# Nanobody variants against ribonuclease VapC

The target is ribonuclease VapC from Nitrospirillum amazonense.

Target sequence: MLTARRLYVDANIIIYFFKAGGVLQQKAIEAFSYAQANRIPLITSELTVAECLFGPHKAGNQALVEGYRQLFHELGIFQLVPIKLQTIEAAARLGAHHQIKLMDALHVATAIEAGCDSLLTNDLKIRAGVDVQIIQFSGL

Starting nanobody, numbered sequentially along the chain: QVQLQESGGGLVQPGGSLRLSCAASGDISSIFLMGWYRQSPGKQRELVATINFAGITDHVYSVKGRFTISRENAKNAWYLQMNSLKPEDTGVYYCHALDKGMRESWGQGTQVTVSS

Folding the sequences together gives this model.
Amino acid sequence: MLTARRLYVDANIIIYFFKAGGVLQQKAIEAFSYAQANRIPLITSELTVAECLFGPHKAGNQALVEGYRQLFHELGIFQLVPIKLQTIEAAARLGAHHQIKLMDALHVATAIEAGCDSLLTNDLKIRAGVDVQIIQFSGL
Amino acid sequence: QVQLQESGGGLVQPGGSLRLSCAASGDISSIFLMGWYRQSPGKQRELVATINFAGITDHVYSVKGRFTISRENAKNAWYLQMNSLKPEDTGVYYCHALDKGMRESWGQGTQVTVSS
Repeated sequence: MLTARRLYVDANIIIYFFKAGGVLQQKAIEAFSYAQANRIPLITSELTVAECLFGPHKAGNQALVEGYRQLFHELGIFQLVPIKLQTIEAAARLGAHHQIKLMDALHVATAIEAGCDSLLTNDLKIRAGVDVQIIQFSGL
Repeated sequence: QVQLQESGGGLVQPGGSLRLSCAASGDISSIFLMGWYRQSPGKQRELVATINFAGITDHVYSVKGRFTISRENAKNAWYLQMNSLKPEDTGVYYCHALDKGMRESWGQGTQVTVSS
């Protein structure tokens, strides 16, 4: 059960939802359907768009590229938050303080900027102190 | 809003084949993910296969290579071709649709029985 008011979703969970199949896809569908039923906004960032598109572009998979573009630009399932310079600077401070990878810190800083109380991830190493609750996808 | 009706279930011997069909009607323009689930006796309903609006398919490991999901947009229909059926595939099969608002629609289910 998700106990979130505003939920930031990282790229891996969106990838599971879109194409992973099996248990991972089923769990992602259940999580997002629960959020909708309980009026929990699903938030992500422009950074997440890049993460979802990178693999398909490397593979030359234009159908998947167009699918992700429609998911983010046309379907309205996720609210996209832009990445501002002040958020990037906050990420550098946060990442150094919590001893986490800069990319993870960017996601956490963006979640904080967007007013998210929770961040849904499959990354066991991500940490945010008390500013954002980390919800592990594997524990759902 | 969206109504789903399955067909094509039945009794078949191990190694046999069945083709399940799901016909969609109602407010179908917002559907972006289609799937098939199954529920074996005494177990939870589990995802079997999906096809999204971009035509990308996925199948659970236990059916990969044996089952194939497909869609026919002109008929607003999805199919599950089930080959090399095993007794473990026995259960009620449900078609499933997910719309842009993350609202789920389910069919009533069709029985598939694989038995000698």

All structures and outcomes here are computed predictions, with no laboratory measurement behind them.

## CDR3 and CDR2 contacts

Given G101R, predicted binding to the target stays about level. Gly101 in the binder's CDR3 only grazes target Gln36, and the much longer arginine does no more. The starting design remains the template, the best design so far and the basis for the next variant.

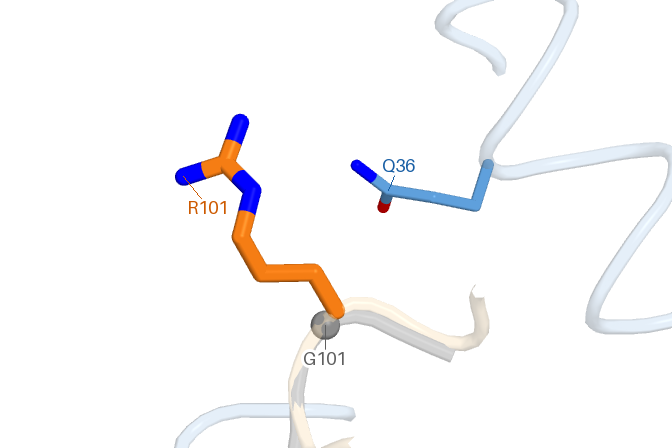
G101R near target Gln36, with the old residue in gray, the new one in orange and the target in blue. The close-ups each come from a single predicted structure, whose polar contacts are dashed; the text follows the consensus of the predictions, so the two can differ.

In terms of predicted binding, D58N with D99E makes the binder superior to the template. In CDR2, Asn58 still rests against target Ala20 and Gly21, but its hydrogen bond moves from the backbone of Gly21 to that of Lys19. Unlike aspartate, asparagine can donate to a backbone carbonyl, which may suit this loop. Binder position 99 has no lasting contact either way, while nearby Gly101 gains a backbone-to-backbone hydrogen bond with target Leu75. Both changes carry forward, their shares unresolved.

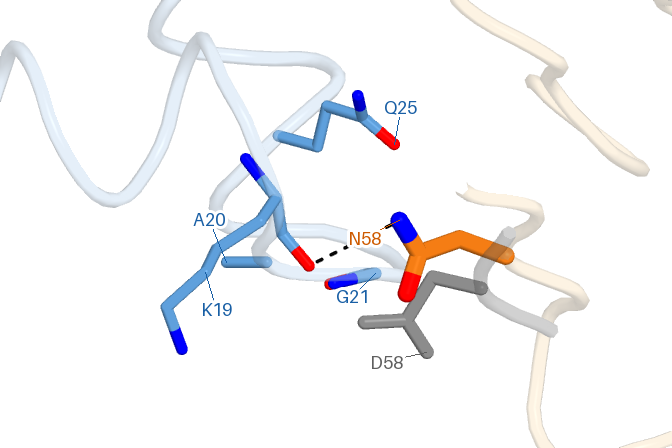
D58N beside target Lys19, Ala20, Gly21 and Gln25.

Under G101T, modelled affinity moves sharply downward. Thr101 loses the backbone bond to target Leu75 and merely brushes Gln36. A branched residue may resist the backbone shape this bond requires; arginine was tolerated in a design that lacked the bond. Glycine stays.

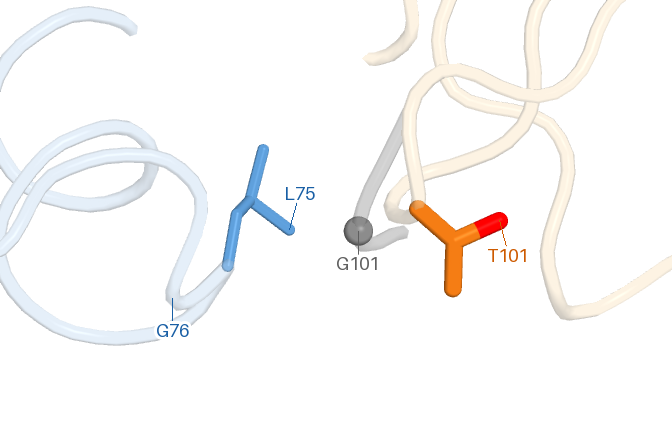
G101T beside target Leu75 and Gly76.

Following N52T, the binder is expected to bind more tightly. This CDR2 position trades a hydrogen bond to the backbone of target Phe18 for packing against that residue, and binder Asn58 takes over the bond. Binder Phe32 gains target Phe18 and Leu71 but leaves Ile77, while binder Leu33 and Phe53 lose target Ile29 and Phe18, respectively. The compact threonine may let its neighbours settle better around Phe18. This variant becomes the template.

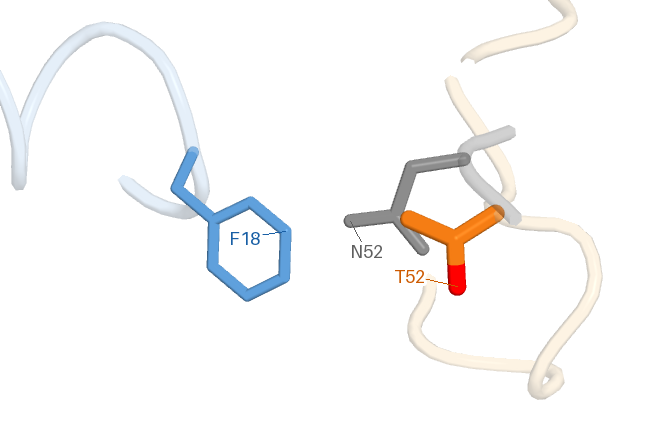
N52T next to target Phe18.

Once M102L and E104L are introduced, the nanobody becomes a much weaker binder in the prediction. Met102 in CDR3 spans target Phe17, Ile29, Phe32, Ser33, Gln36, Leu75 and Ile77; leucine no longer reaches Ile29 or Leu75. Leu104 touches target Ile29 and Ser33 but cannot form glutamate's hydrogen bond to Ser33. Binder Lys100 also loses a salt bridge to target Glu74. Either change could be responsible, and neither is kept.

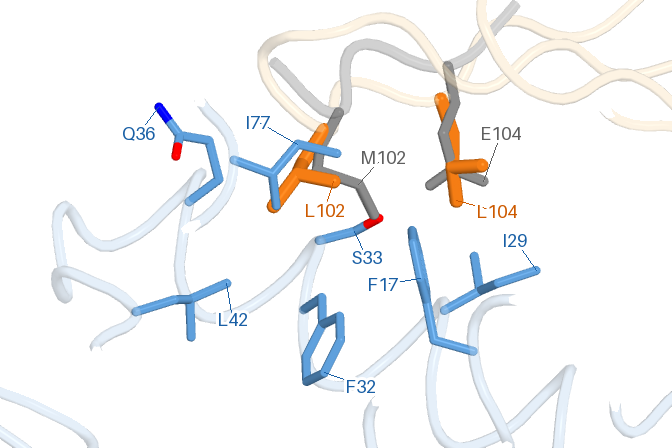
M102L and E104L among target Phe17, Ile29, Phe32, Ser33, Gln36 and Ile77.

When E99S goes into the binder, computed affinity roughly holds. Glu99 only skims target Leu75, and serine finds no stable partner, suggesting that this CDR3 side chain contributes little. Contacts shift around binder Phe32 and Leu98 without net benefit, and the template keeps Glu99.

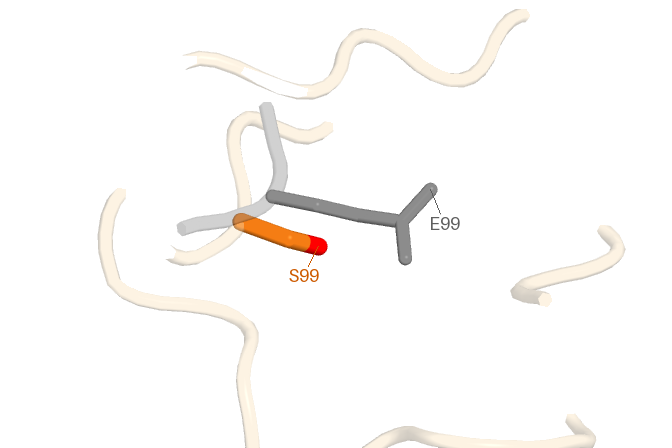
E99S, with no target residue close enough to be drawn.

## The CDRs around target Phe17 and Phe18

Given F32M and L98P, predicted binding drops steeply. In the template, CDR1 Phe32 lies against target Phe17, Phe18, Leu71 and Leu75, and CDR3 Leu98 meets Phe17. The variant cannot be placed reliably on the target, so its contacts are unknown. Proline may distort CDR3, but its effect cannot be separated from the loss of the aromatic ring. Both changes are dropped.

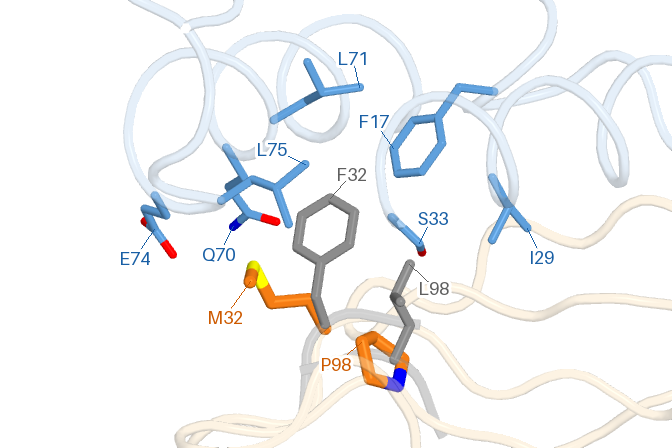
F32M and L98P laid onto the template's pose, near target Phe17, Ile29, Leu71 and Leu75.

For binding the target, I56V with N58D is predicted to be inferior to the template. In CDR2, the shorter Val56 keeps target Leu64 and adds Ala63 but loses Phe18. Asp58 bonds to the backbone of target Ala20 and Gly21 instead of Phe18. Both positions thus let go of Phe18, a plausible cause of the decline. The template stands.

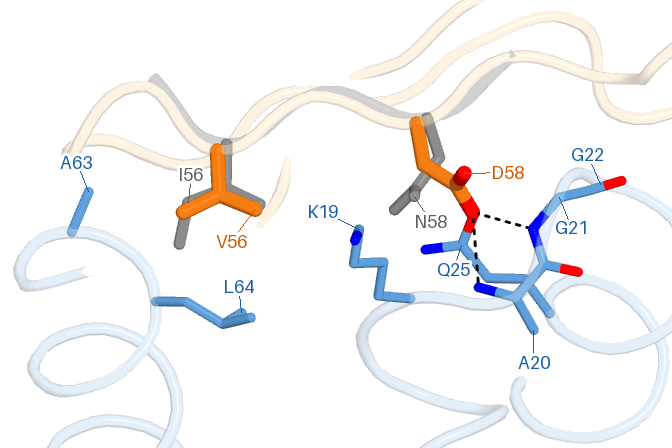
I56V and N58D near target Lys19, Ala20, Gly21, Ala63 and Leu64.

Under L33M and F53K, computed affinity moves upward. Met33 in CDR1 makes only glancing contacts, as leucine does. Lys53 in CDR2 retains the contact with target Gln70 and adds a salt bridge to Glu74, which binder Lys100 gives up. The backbones of binder Ala54 and Gly101 gain hydrogen bonds to target Gln70 and Gln36, respectively. Lysine seems well matched to this polar, acidic patch, though neither change is tested alone. Both enter the template.

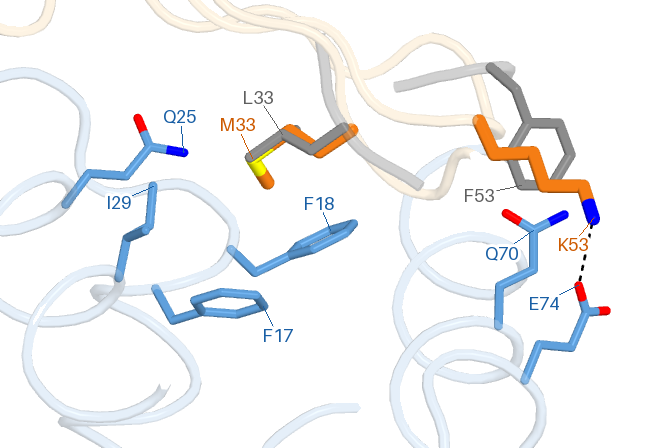
L33M and F53K with target Phe17, Phe18, Gln25, Ile29, Gln70 and Glu74.

Following K53L and M102P, the binder is expected to bind far less tightly. Leu53 still touches target Gln70 but cannot pair with Glu74, and the bond from binder Ala54 disappears. Pro102 retains only target Gln36 and Ile77 from methionine's broad footprint. Lost charge pairing and lost hydrophobic burial may both matter, and the variant is set aside.

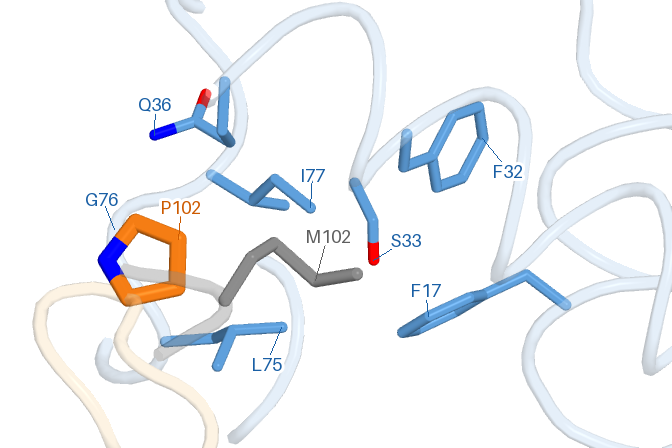
M102P among target Phe17, Phe32, Ser33, Gln36, Leu75 and Ile77.

## CDR2 and the target loop from Lys19 to Gly22

Once I56V and N58D are introduced into the current template, the modelled binder becomes weaker. This time Val56 keeps target Phe18, Ala63 and Leu64 and adds Lys19, yet Asp58 again swaps the Phe18 backbone for Ala20 and Gly21. Binder Gly101 also loses its bond to target Gln36. The recurring swap casts suspicion on aspartate without isolating it. Neither change is retained.

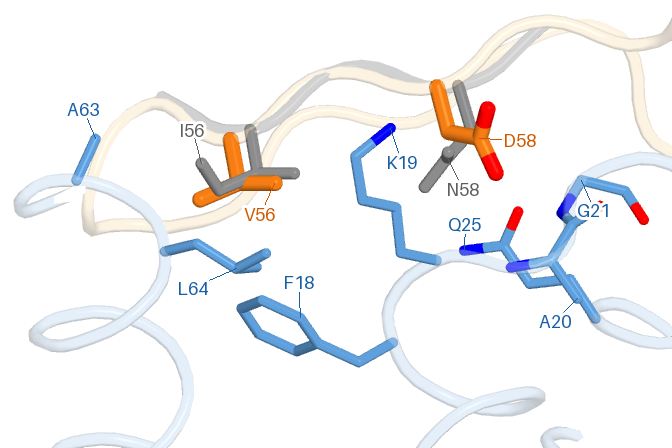
I56V and N58D beside target Phe18, Lys19, Ala20, Gly21, Ala63 and Leu64.

When N58D and K100R go into the binder, predicted affinity falls. Arg100 in CDR3, like lysine, stays at the fringe of target Glu74 and Leu75. Asp58 repeats its change of backbone partners and loses asparagine's packing with target Lys19 and Gly21. This strengthens the inference that position 58 needs a hydrogen bond donor. The template is unchanged.

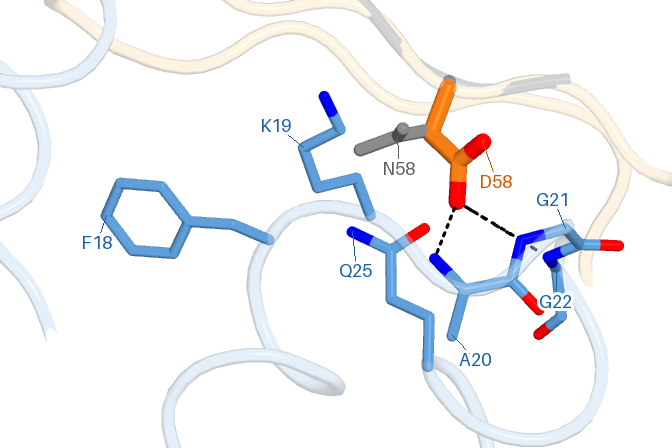
N58D along target Phe18 to Gly22, with Gln25 nearby.

In modelled binding, I56L with N58L leaves the binder inferior to the template. Leu56 meets the same target residues as isoleucine. Leu58 touches target Phe18 but cannot hydrogen bond through its side chain, and it loses Lys19 and Gly21. Binder Met33 gains target Phe17 and Phe18, while binder Thr50 loses packing with target Gln25. Nonpolar contact appears a poor substitute for the amide, and both changes are discarded.

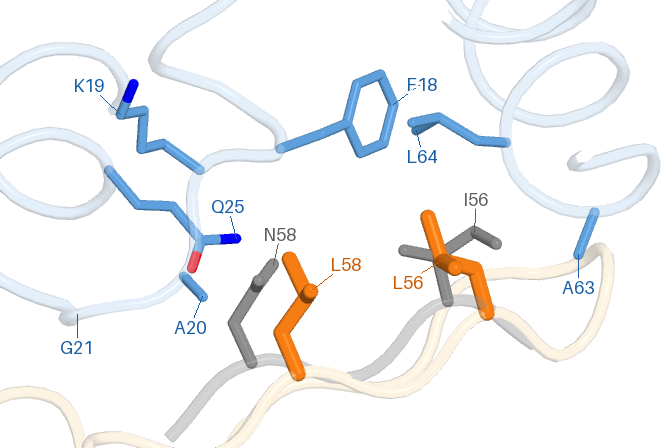
I56L and N58L near target Phe18, Lys19, Gly21, Ala63 and Leu64.

## The hydrophobic centre and its rim

Under T52F and E104N, predicted affinity hardly moves. Phe52 reaches target Phe17 as well as Phe18, but binder Phe32 loses both, so one ring may simply replace another. Asn104 preserves the hydrogen bond to target Ser33, suggesting that this bond needs no charge. The template keeps Thr52 and Glu104.

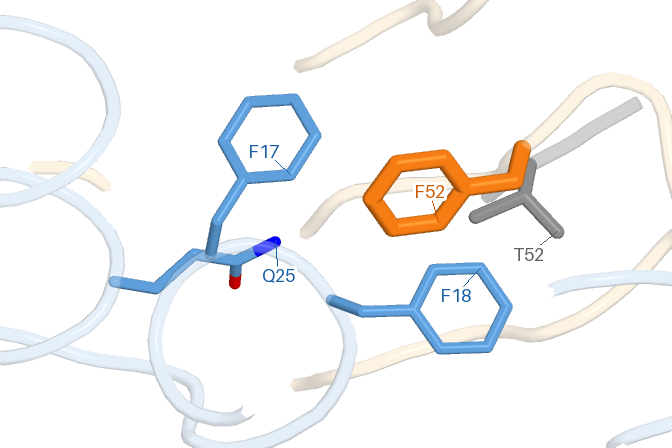
T52F beside target Phe17, Phe18 and Gln25.

Following I56Y and L98W, the binder is predicted to bind less tightly. Tyr56 adds target Lys19 and Asn61 to isoleucine's contacts, while Trp98 meets target Ile29 instead of Phe17. Binder framework residues Tyr37 and neighbouring CDR2 Thr50 lose packing with target Gln26 and Gln25, respectively, and binder Ala54 loses its bond to target Gln70. The bulkier rings may unseat the binder elsewhere. Neither carries forward.

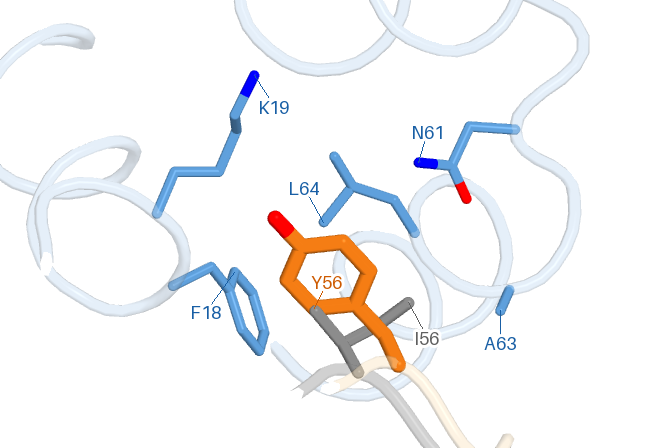
I56Y among target Phe18, Lys19, Asn61, Ala63 and Leu64.

Once F32L is introduced, the modelled binder is neither clearly tighter nor weaker. Binder Phe32 contacts target Phe17, Phe18, Gln70, Leu71 and Leu75, whereas leucine reaches only Glu74 and Leu75. Binder Met33 picks up target Phe17, which may compensate, but the contacts do not fully explain the tolerance. The template keeps Phe32.

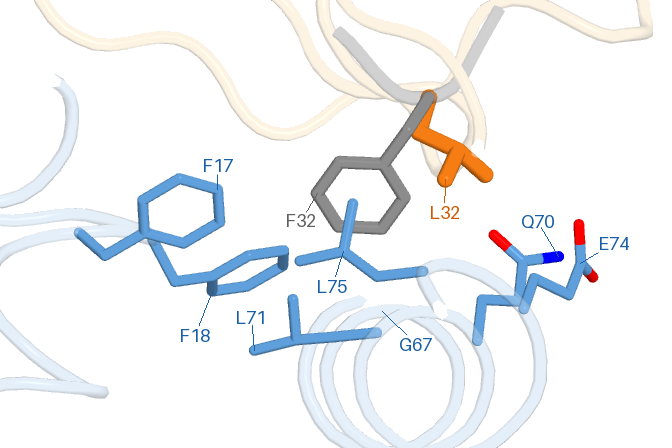
F32L facing target Phe17, Phe18, Gln70, Leu71, Glu74 and Leu75.

## The whole interface

The best design carries L33M, N52T, F53K, D58N and D99E. It is predicted to bind far better than the starting nanobody, with a confidently modelled interface.

Final sequence: QVQLQESGGGLVQPGGSLRLSCAASGDISSIFMMGWYRQSPGKQRELVATITKAGITNHVYSVKGRFTISRENAKNAWYLQMNSLKPEDTGVYYCHALEKGMRESWGQGTQVTVSS

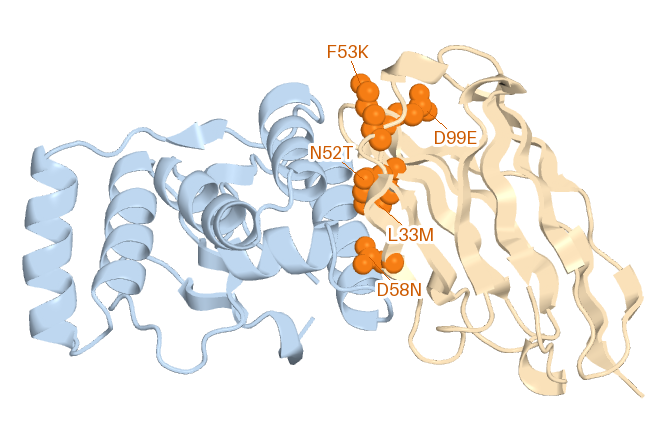
The final complex, with the target in pale blue, the binder in pale orange and the changed side chains as orange spheres.

In the binder's CDR2, the predictions favor asparagine at 58, bonding to the backbone of target Phe18, with threonine at 52 and isoleucine at 56 resting against that same residue. They also favor lysine at 53, opposite target Glu74, though it arrives together with Met33. In CDR3 they favor glycine at 101 for backbone pairing with target Leu75, flexible methionine at 102 for the patch around target Phe17, Phe32 and Ile77, and a polar residue at 104 for target Ser33. Binder Tyr37, Arg45, Leu47 and Thr50 hold the region of target Gln25 and Gln26 but are never varied.

Binder position 99 tolerates serine, 32 tolerates leucine, and 52 tolerates phenylalanine alongside Asn104, all without predicted gain. The predictions disfavor threonine at 101 and, on the evidence of paired changes only, aspartate or leucine at 58, leucine or proline at 102, proline at 98, and large aromatic rings at 56 and 98 together.